# Substitutions at the interface of a nanobody and a UPF0102 protein

The starting design was a 116-residue nanobody (VHH) with no well-defined position on its target, the UPF0102 protein UW94_C0012G0019 from the Parcubacteria group. All structures and outcomes described here were computed, and none was measured in a laboratory.

Target sequence: MGRRTSGGMSFFGFKTRLKSQPSNAGKLGEERAKDYLQNKGMKLVARNFGCRWGELDLIMRDDETLVIVEVRVRSSAEYGLAHETVNHKKQLKIIKATKFYIQQENWWGDVRFDVVAVVPTGEDKFSIEHIKDAFSA

Starting design: QVQLQESGGGLVQAGGSLRLSCAASGNTSGIKANGWYRQAPGKEREFVAGILLGFTFYADSVKGRFTISRDNAKNTVYLQMNSLKPEDTAVYYCAALDAKTQKLYWGQGTQVTVSS

The two are predicted to dock like this:
């Protein structure tokens, strides 16, 4: 199990506490992404983790892997590019926020970055694309 | 089942550089996190640097001067120490954490002495 160590000792020795404030959660797209991933067998660990350097939409477990999920809601499927729009600047923010999250949780297992693209296809209907391992730290 | 061997320690003048190596042998397949700690005489062992996948972590006292890296093909972790100061004098220990067994492994330590 790639979790933080119990018993109060951190492998990395950091005592830094990230200021964790819930962002304004409850976006329909994120909820649909969460449900989709849970139906695939992943477990929700946290969502809307924020710090001064960035924000993580969904934090999931896929067996022993911690999965950081960026949720992208597309306004149209016509261009086919929404899942490709996690630009380098956004990737760096996600990576930095992840660094602080794993320090806080003393996580020492595998970490993966996924993208979930949510595309409206009709009234209250969505198409979901899950891109595993979309970028790396 | 994992053995760690440090090397590269020694005597160096202030402002100088050293590169420590930590070679791992045995069943390393579960090793995901590596680190360097140090202990000066009469002090507690303290964290210096850590690496988990592509993430690196540093104690405030060494940021900008020390760099941790890992060569997975050689099962070796490095600590490049630049701009050394007398307060960096300590025995340096490498550590590895096996994610599967949750066992923490330590090397025997290597002495680093920084003269003024």
């Amino acid at each position: 199990m790639g979790r933080r160590t119990s018993g109060g000792m951190s492998f990395f020795g950091f005592k830094t506490r990230l200021k964790s404030q819930p962002s304004n959660a409850g976006k329909l797209g994120e909820e649909r992404a969460k449900d989709y991933l849970q139906n695939k067998g992943m477990k929700l660990v946290a969502r809307n983790f924020g710090c001064r350097w960035g924000e993580l939409d969904l934090i999931m477990r896929d067996d022993e892997t911690l999965v950081i999920v960026e949720v992208r809601v597309r306004s149209s499927a016509e261009y086919g590019l929404a899942h490709e729009t996690v630009n380098h600047k956004k990737q760096l923010k996600i990576i930095k926020a992840t660094k602080f999250y794993i320090q806080q949780e003393n996580w020492w297992g595998d970490v993966r970055f996924d993208v979930v693209a949510v595309v409206p296809t009709g009234e209250d209907k969505f198409s979901i694309e899950h891109i595993k391992d979309a970028f790396s730290a | 089942q994992v053995q760690l061997q440090e090397s590269g320690g020694g005597l160096v003048q202030a402002g100088g550089s050293l590169r420590l190596s930590c070679a791992a042998s045995g069943n390393t397949s579960g090793i995901k996190a590596n680190g360097w700690y140090r202990q000066a005489p009469g002090k507690e062992r303290e964290f210096v640097a850590g690496i988990l996948l592509g993430f690196t972590f540093y104690a405030d006292s060494v940021k900008g001067r020390f760099t941790i890296s890992r060569d997975n093909a050689k099962n070796t972790v490095y600590l490049q120490m630049n701009s050394l100061k007398p307060e960096d004098t300590a025995v340096y220990y490498c550590a590895a954490l096996d994610a599967k067994t949750q066992k923490l492994y330590w090397g025997q330590g290597t002495q680093v002495t920084v003269s003024s």

Residues are numbered sequentially along each chain, not by an antibody scheme. Each mutant was made from the running best and compared with it.

## 1. T56S/L97Y

T56S/L97Y was predicted to bind worse than the starting design. It removed a methyl group from the binder's CDR2 loop and placed an aromatic ring in CDR3. Neither design could be placed reliably on the target, so contacts did not explain the decline, and both substitutions were dropped.

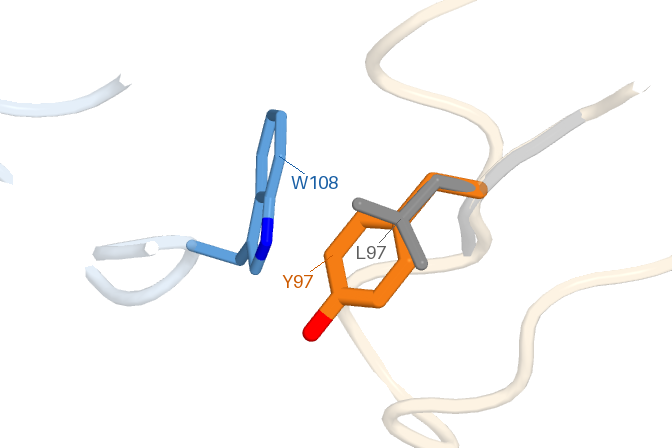
L97Y is shown near target Trp108, with the old side chain gray, the new one orange and target residues blue. Each close-up shows one of several predicted models, with close polar atoms joined by dashes; the text counts only contacts that most of the models share.

## 2. L97G/L104A

L97G/L104A was predicted to strengthen binding greatly and became the running best. With both CDR3 leucines trimmed, the binder took a defined position, its Ala104 resting on target Met9 and its Gly97 grazing target Phe11 and Trp108. Removing bulk may have made room for these large target side chains, although neither substitution was tested alone.

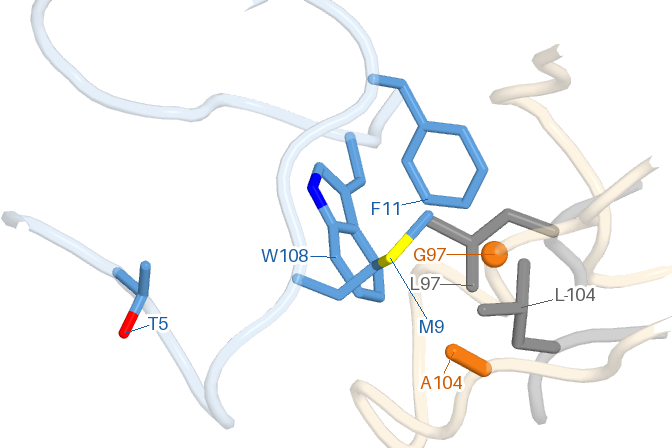
L97G/L104A is shown with target Thr5, Met9, Phe11 and Trp108.

## 3. A33G/F55S

The A33G/F55S mutant was predicted to bind far worse. In the running best, CDR1 Ala33 lay against target Phe11 and Trp108, while CDR2 Phe55 covered target Ile95, Thr98, Lys99, Ile102 and Ala137. The mutant had no dependable placement. Both substitutions removed nonpolar surface from the interface, and either could have been responsible.

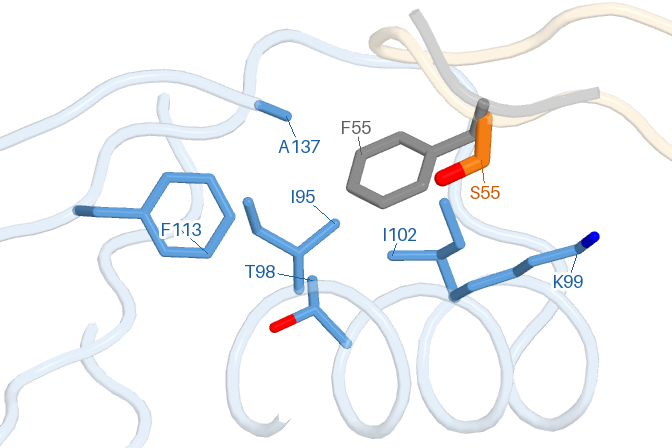
F55S is shown with target Ile95, Thr98, Lys99, Ile102, Phe113 and Ala137.

## 4. A33P

A33P was predicted to weaken binding sharply. The binder's Ala33 had fitted against target Phe11 and Trp108, and with proline no clear arrangement of the complex emerged. Proline restricts the backbone and lacks an amide hydrogen, so it may have distorted CDR1 where it met these rings.

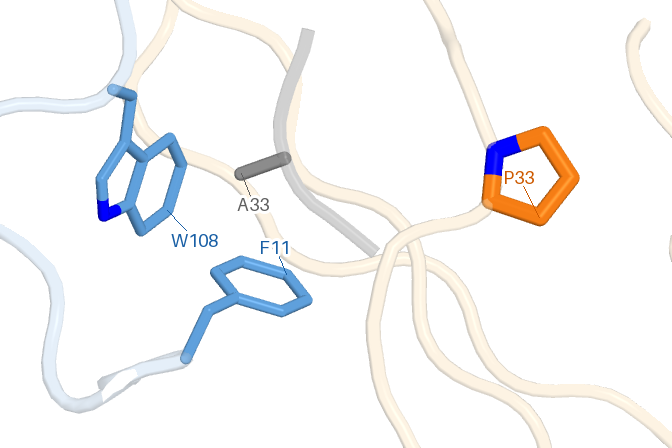
A33P is shown beside target Phe11 and Trp108.

## 5. N34M/F55L

Much weaker binding was predicted for N34M/F55L. CDR1 Asn34 had only brushed target Phe11, whereas CDR2 Phe55 had lain along the target helix from Ile95 to Ile102. The mutant's position was uncertain, and the effects of the two substitutions could not be separated here.

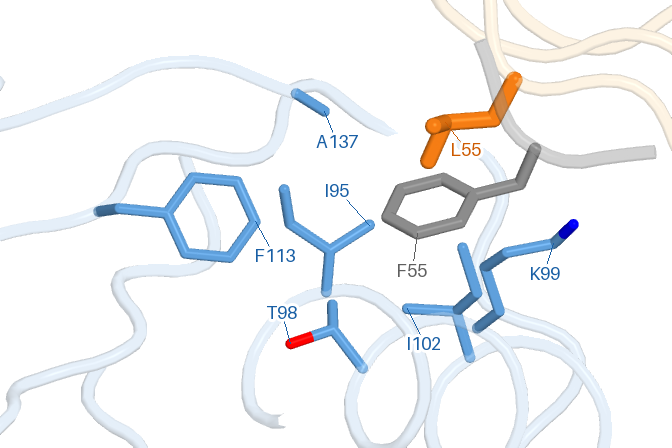
F55L is shown with target Ile95, Thr98, Lys99, Ile102, Phe113 and Ala137.

## 6. Q102R

With Q102R, the nanobody was predicted to bind far worse. CDR3 Gln102 had made only glancing contact with target Trp108, yet a longer, positively charged arginine left the binder without a reliable placement. So slight a contact did not explain so large a loss.

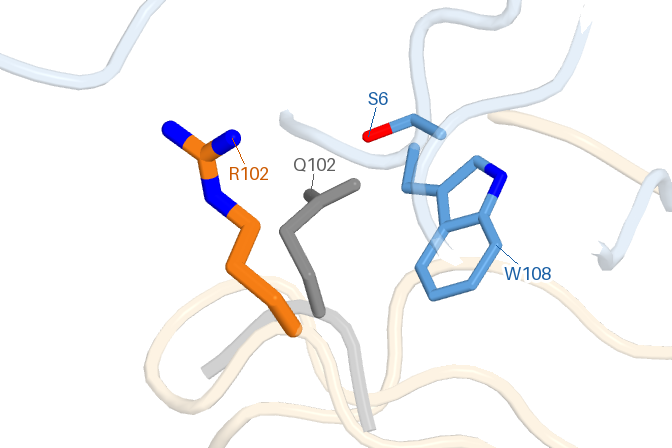
Q102R is shown with target Ser6 and Trp108.

## 7. A33V/F57M

A33V/F57M was predicted to weaken binding greatly. CDR1 Ala33 had met target Phe11 and Trp108, and CDR2 Phe57 had linked target loop residue Phe12 with helix residues Lys99, Ile102 and Gln103. No well-defined complex remained. Branched valine may have crowded the target's rings, or flexible methionine may have been a poor replacement for a flat aromatic face.

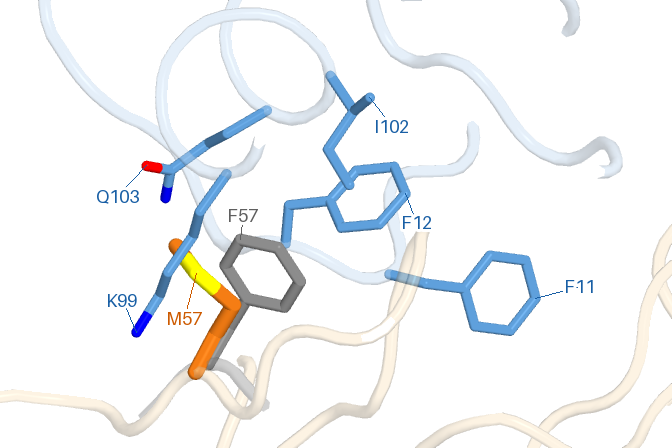
F57M is shown with target Phe11, Phe12, Lys99, Ile102 and Gln103.

## 8. F55L

On its own, F55L was predicted to make binding far weaker. The binder's Phe55 had spanned target Ile95, Thr98, Lys99, Ile102 and Ala137, and with leucine the binder's position became uncertain. In this sequence background, the ring's broad contact may have been needed to hold CDR2 in place. F55L was therefore sufficient for a loss like that of mutant 5.

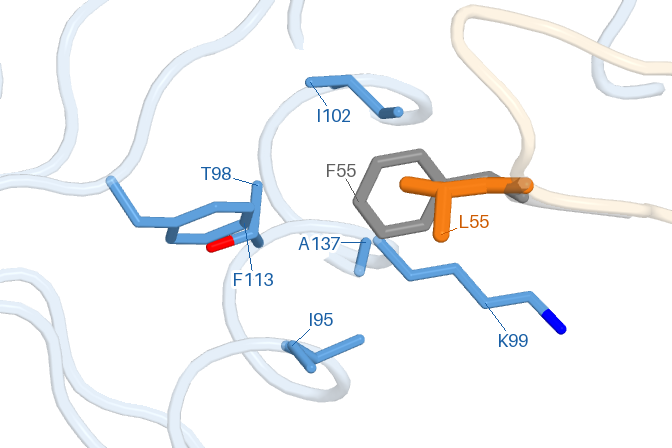
F55L is shown against target Ile95, Thr98, Lys99, Ile102, Phe113 and Ala137.

## 9. A33D

The A33D mutant was predicted to bind much worse. A carboxylate replaced the CDR1 methyl group that had touched target Phe11 and Trp108, and the binder could no longer be placed with confidence. Burying a charge against aromatic rings is generally costly, and aspartate may also have been too large for the space.

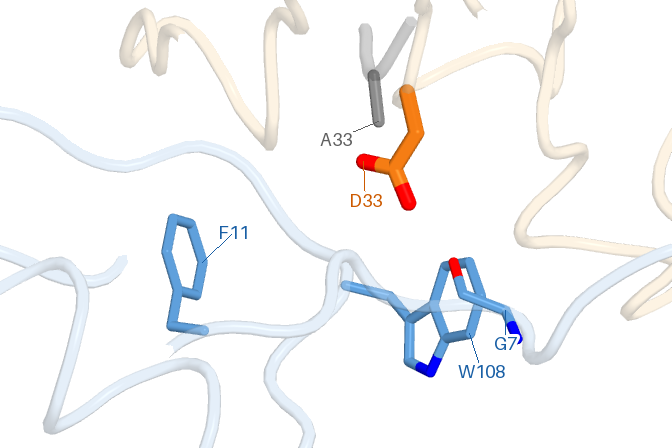
A33D is shown with target Gly7, Phe11 and Trp108.

## 10. K32R/L53S

K32R/L53S was predicted to bind better, and both substitutions were carried forward. CDR1 Arg32 preserved the lysine's salt bridge to target Asp110 and its packing against Gly109 and Asp110. CDR2 Ser53 kept the leucine's contact with target Val111 but not with Asp110, while binder Leu52 newly reached target Ile102. A smaller residue at position 53 may have let CDR2 settle closer, but the arginine could also have contributed.

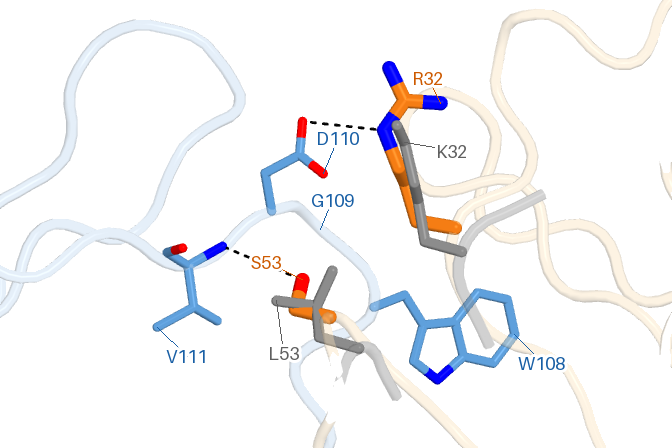
K32R/L53S is shown with target Trp108, Gly109, Asp110 and Val111.

## 11. S53N/A95F

Far weaker binding was predicted for S53N/A95F. CDR2 Asn53 exchanged the serine's contact with target Val111 for packing against Asp110 and a hydrogen bond to the Gly109 backbone. CDR3 Ala95 had rested on target Phe11, but phenylalanine found no consistent partner. Binder Phe47 also lost target Phe11, and binder Ala104 moved from target Met9 to Trp108. Either larger side chain may have disturbed the fit by more than the new bond could repay.

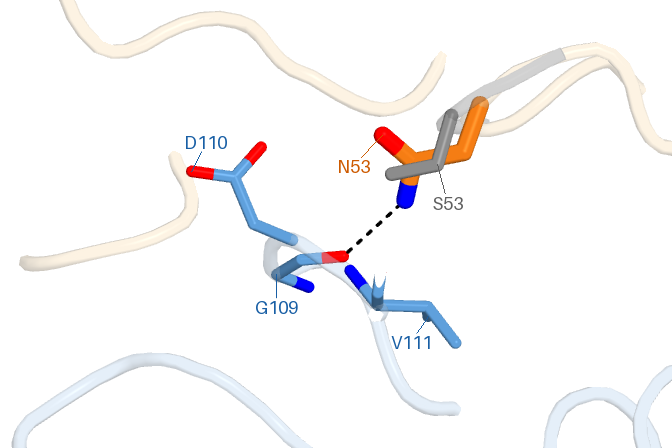
S53N is shown with target Gly109, Asp110 and Val111.

## 12. G35Y/A96G

G35Y/A96G was predicted to weaken binding. Both original residues had skimmed target Phe11. In the mutant the binder shifted, with CDR1 Tyr35 lying against target Trp108 and hydrogen bonding to the Trp107 backbone, and CDR3 Gly96 grazing target Trp108. Binder Phe47, Leu52 and Ser53 gained contacts, but binder Ala33 lost target Phe11, and framework Tyr37 lost target Met9 and Ser10. The hold on this target loop was apparently worth more than the gains.

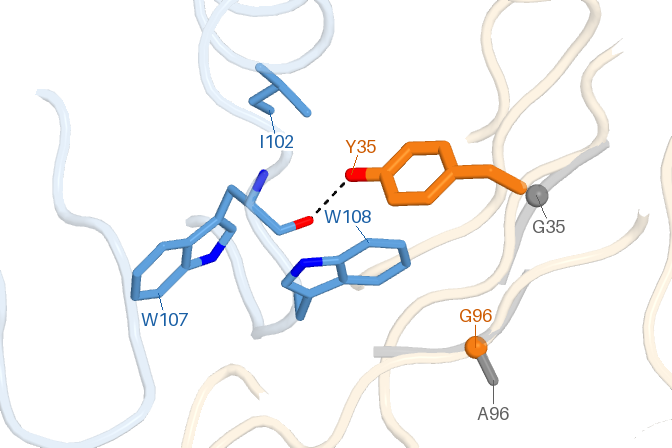
G35Y/A96G is shown with target Ile102, Trp107 and Trp108.

## 13. F55L

Introduced into the current running best, F55L was predicted to strengthen binding and was retained. Binder Leu55 kept target Lys99, Val111 and Ala137 but gave up the ring's contacts with Ile95, Thr98, Ile102 and Phe113. Framework Tyr37 gained a hydrogen bond to the backbone of target Phe11, while framework Phe47 lost its packing against that residue.

This mutant differed from mutant 8 only by K32R/L53S, so that pair had reversed the effect of F55L. Perhaps CDR2, with Leu52 now reaching target Ile102, depended less on the ring and could seat better around a smaller side chain.

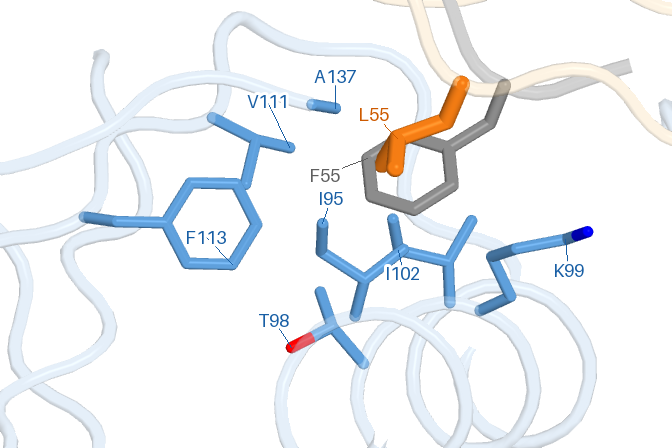
F55L is shown with target Ile95, Thr98, Lys99, Ile102, Val111, Phe113 and Ala137.

## 14. A33P

In the updated background, A33P was predicted to bind far worse. Binder Ala33 had nestled against target Phe11, Phe12 and Trp108, whereas proline made no lasting contact. The binder moved, separating its Arg32 from target Gly109 and Asp110 and its Tyr37 from target Met9. New contacts with target Trp107 and the Trp108 backbone did not compensate, again suggesting that proline distorted a close-fitting part of CDR1.

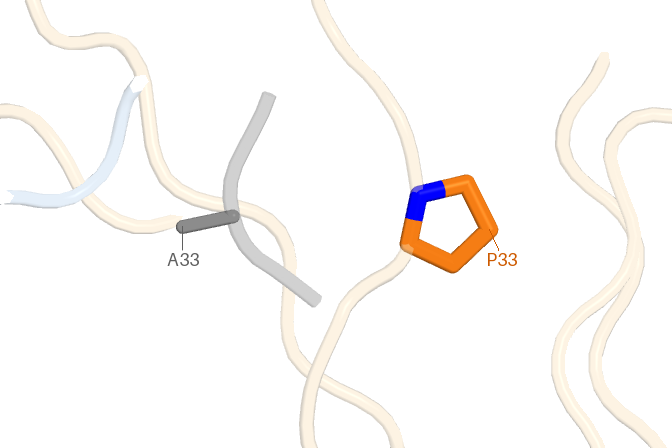
A33P is shown with no target residue near enough to be drawn.

## 15. S53K/K103Y

S53K/K103Y was predicted to weaken binding severely. CDR2 Ser53 had both touched target Val111 and hydrogen bonded to its backbone, but lysine only brushed target Val111 and Ala137. CDR3 Tyr103 met target Arg4, replacing the lysine's faint contact with Trp108. Binder Leu52 and Leu55 also lost target Trp107 and Val111, respectively. The long Lys53 may have pushed CDR2 away, although its effect was not isolated.

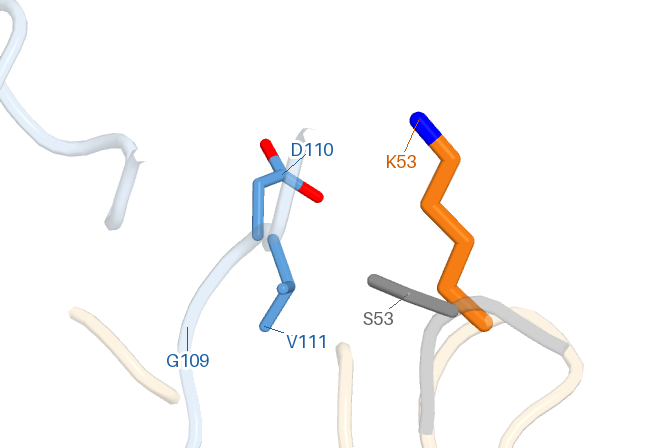
S53K is shown with target Gly109, Asp110 and Val111.

## 16. A33P/K103T

The A33P/K103T mutant was predicted to bind much worse. Binder Pro33 lost the alanine's aromatic partners, and CDR3 Thr103 lost the lysine's light touch on target Trp108. As in mutant 14, the binder shifted, bringing its Ala99 onto target Trp107 while its Arg32 left target Gly109 and Asp110 and its Tyr37 left target Met9. The resemblance pointed to proline as the main cause.

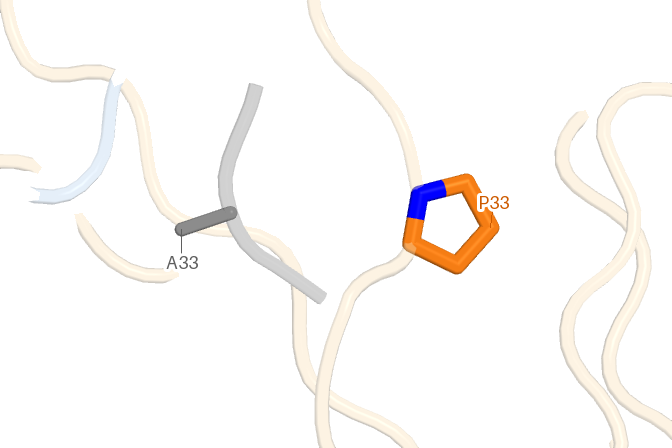
A33P is shown without target residues, none being close enough to draw.

## 17. D98V

D98V was predicted to leave binding about the same and was not kept. Aspartate and valine at this CDR3 position both only skirted target Trp108. Binder Gln102 gained a hydrogen bond to the backbone of target Asn106, while binder Ala99 lost target Trp108, changes that may have offset each other.

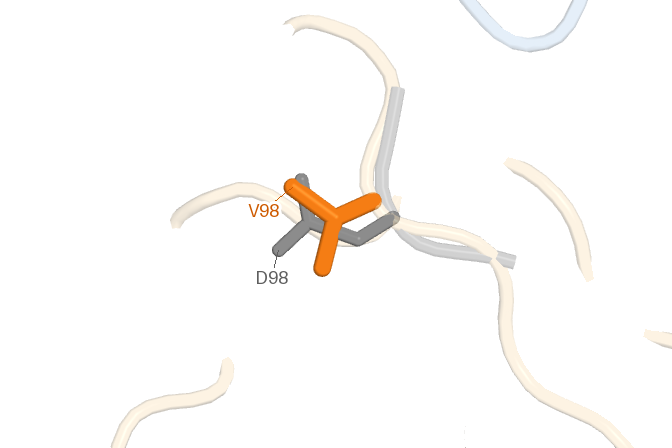
D98V is shown with no target residue within drawing distance.

## 18. N34M/Q102R

Little change in binding was predicted for N34M/Q102R, and the running best stood. CDR1 Met34 grazed target Phe11, where asparagine had grazed both Phe11 and Phe12. CDR3 Arg102 maintained the glutamine's packing against target Trp108 and added a hydrogen bond to the Asn106 backbone. The large penalty for Q102R in mutant 6 thus appeared to depend on context, and either the intervening substitutions or Met34 could have relieved it.

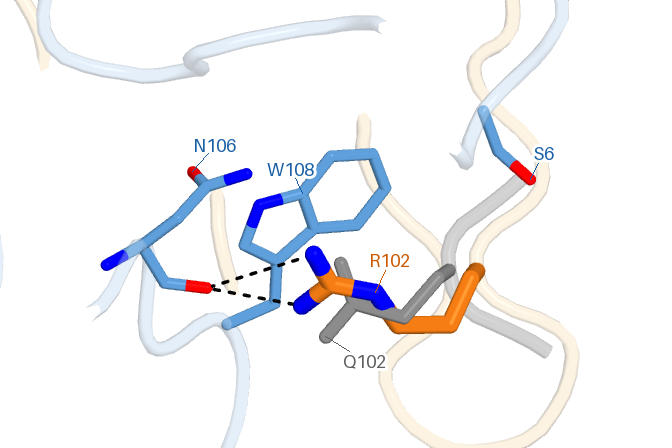
Q102R is shown with target Ser6, Asn106 and Trp108.

## The final design and the preferences of the target

The best design overall was mutant 13, which carried K32R/L53S/F55L/L97G/L104A. It was predicted to bind far better than the starting design, through a confidently modelled interface.

Final design: QVQLQESGGGLVQAGGSLRLSCAASGNTSGIRANGWYRQAPGKEREFVAGILSGLTFYADSVKGRFTISRDNAKNTVYLQMNSLKPEDTAVYYCAAGDAKTQKAYWGQGTQVTVSS

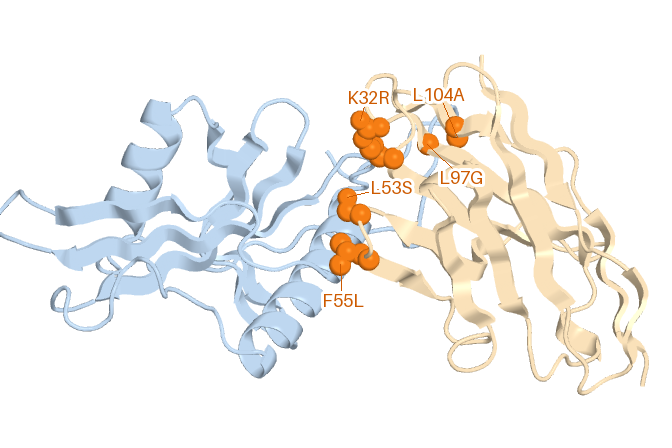
The final complex is shown with the target pale blue, the binder pale orange and the side chains that differ from the start as orange spheres.

The predictions favored a binder that left room for the target's aromatic loop residues Phe11, Phe12 and Trp108. Alanine at binder position 33 touched all three, and every mutant that replaced it fared far worse. Small residues were also favored at CDR3 positions 95, 97 and 104, although that evidence came from paired substitutions. Nearby, binder Ala99 and Gln102 lay against target Trp108. Framework Tyr37, Phe47 and Trp106 held the target loop from Met9 to Gly13, with the tyrosine hydrogen bonding to its backbone.

Against the target helix and strand, the favored CDR2 was largely hydrophobic. Its Leu52, Leu55 and Phe57 together covered target Lys99, Ile102, Gln103 and Val111, along with neighboring loop residues. Polar contacts completed the site: the small binder Ser53 bonded to the backbone of target Val111, the backbone of binder Thr56 bonded to target Lys99, and a positive charge at binder position 32 paired with target Asp110.

The predictions disfavored proline or aspartate at binder position 33 and, less certainly, added bulk at positions 33, 35, 53, 95 and 97. Leucine was preferred to phenylalanine at position 55 only once Arg32 and Ser53 were present. New hydrogen bonds brought no net benefit when the binder also loosened its hold on target Met9 and Phe11.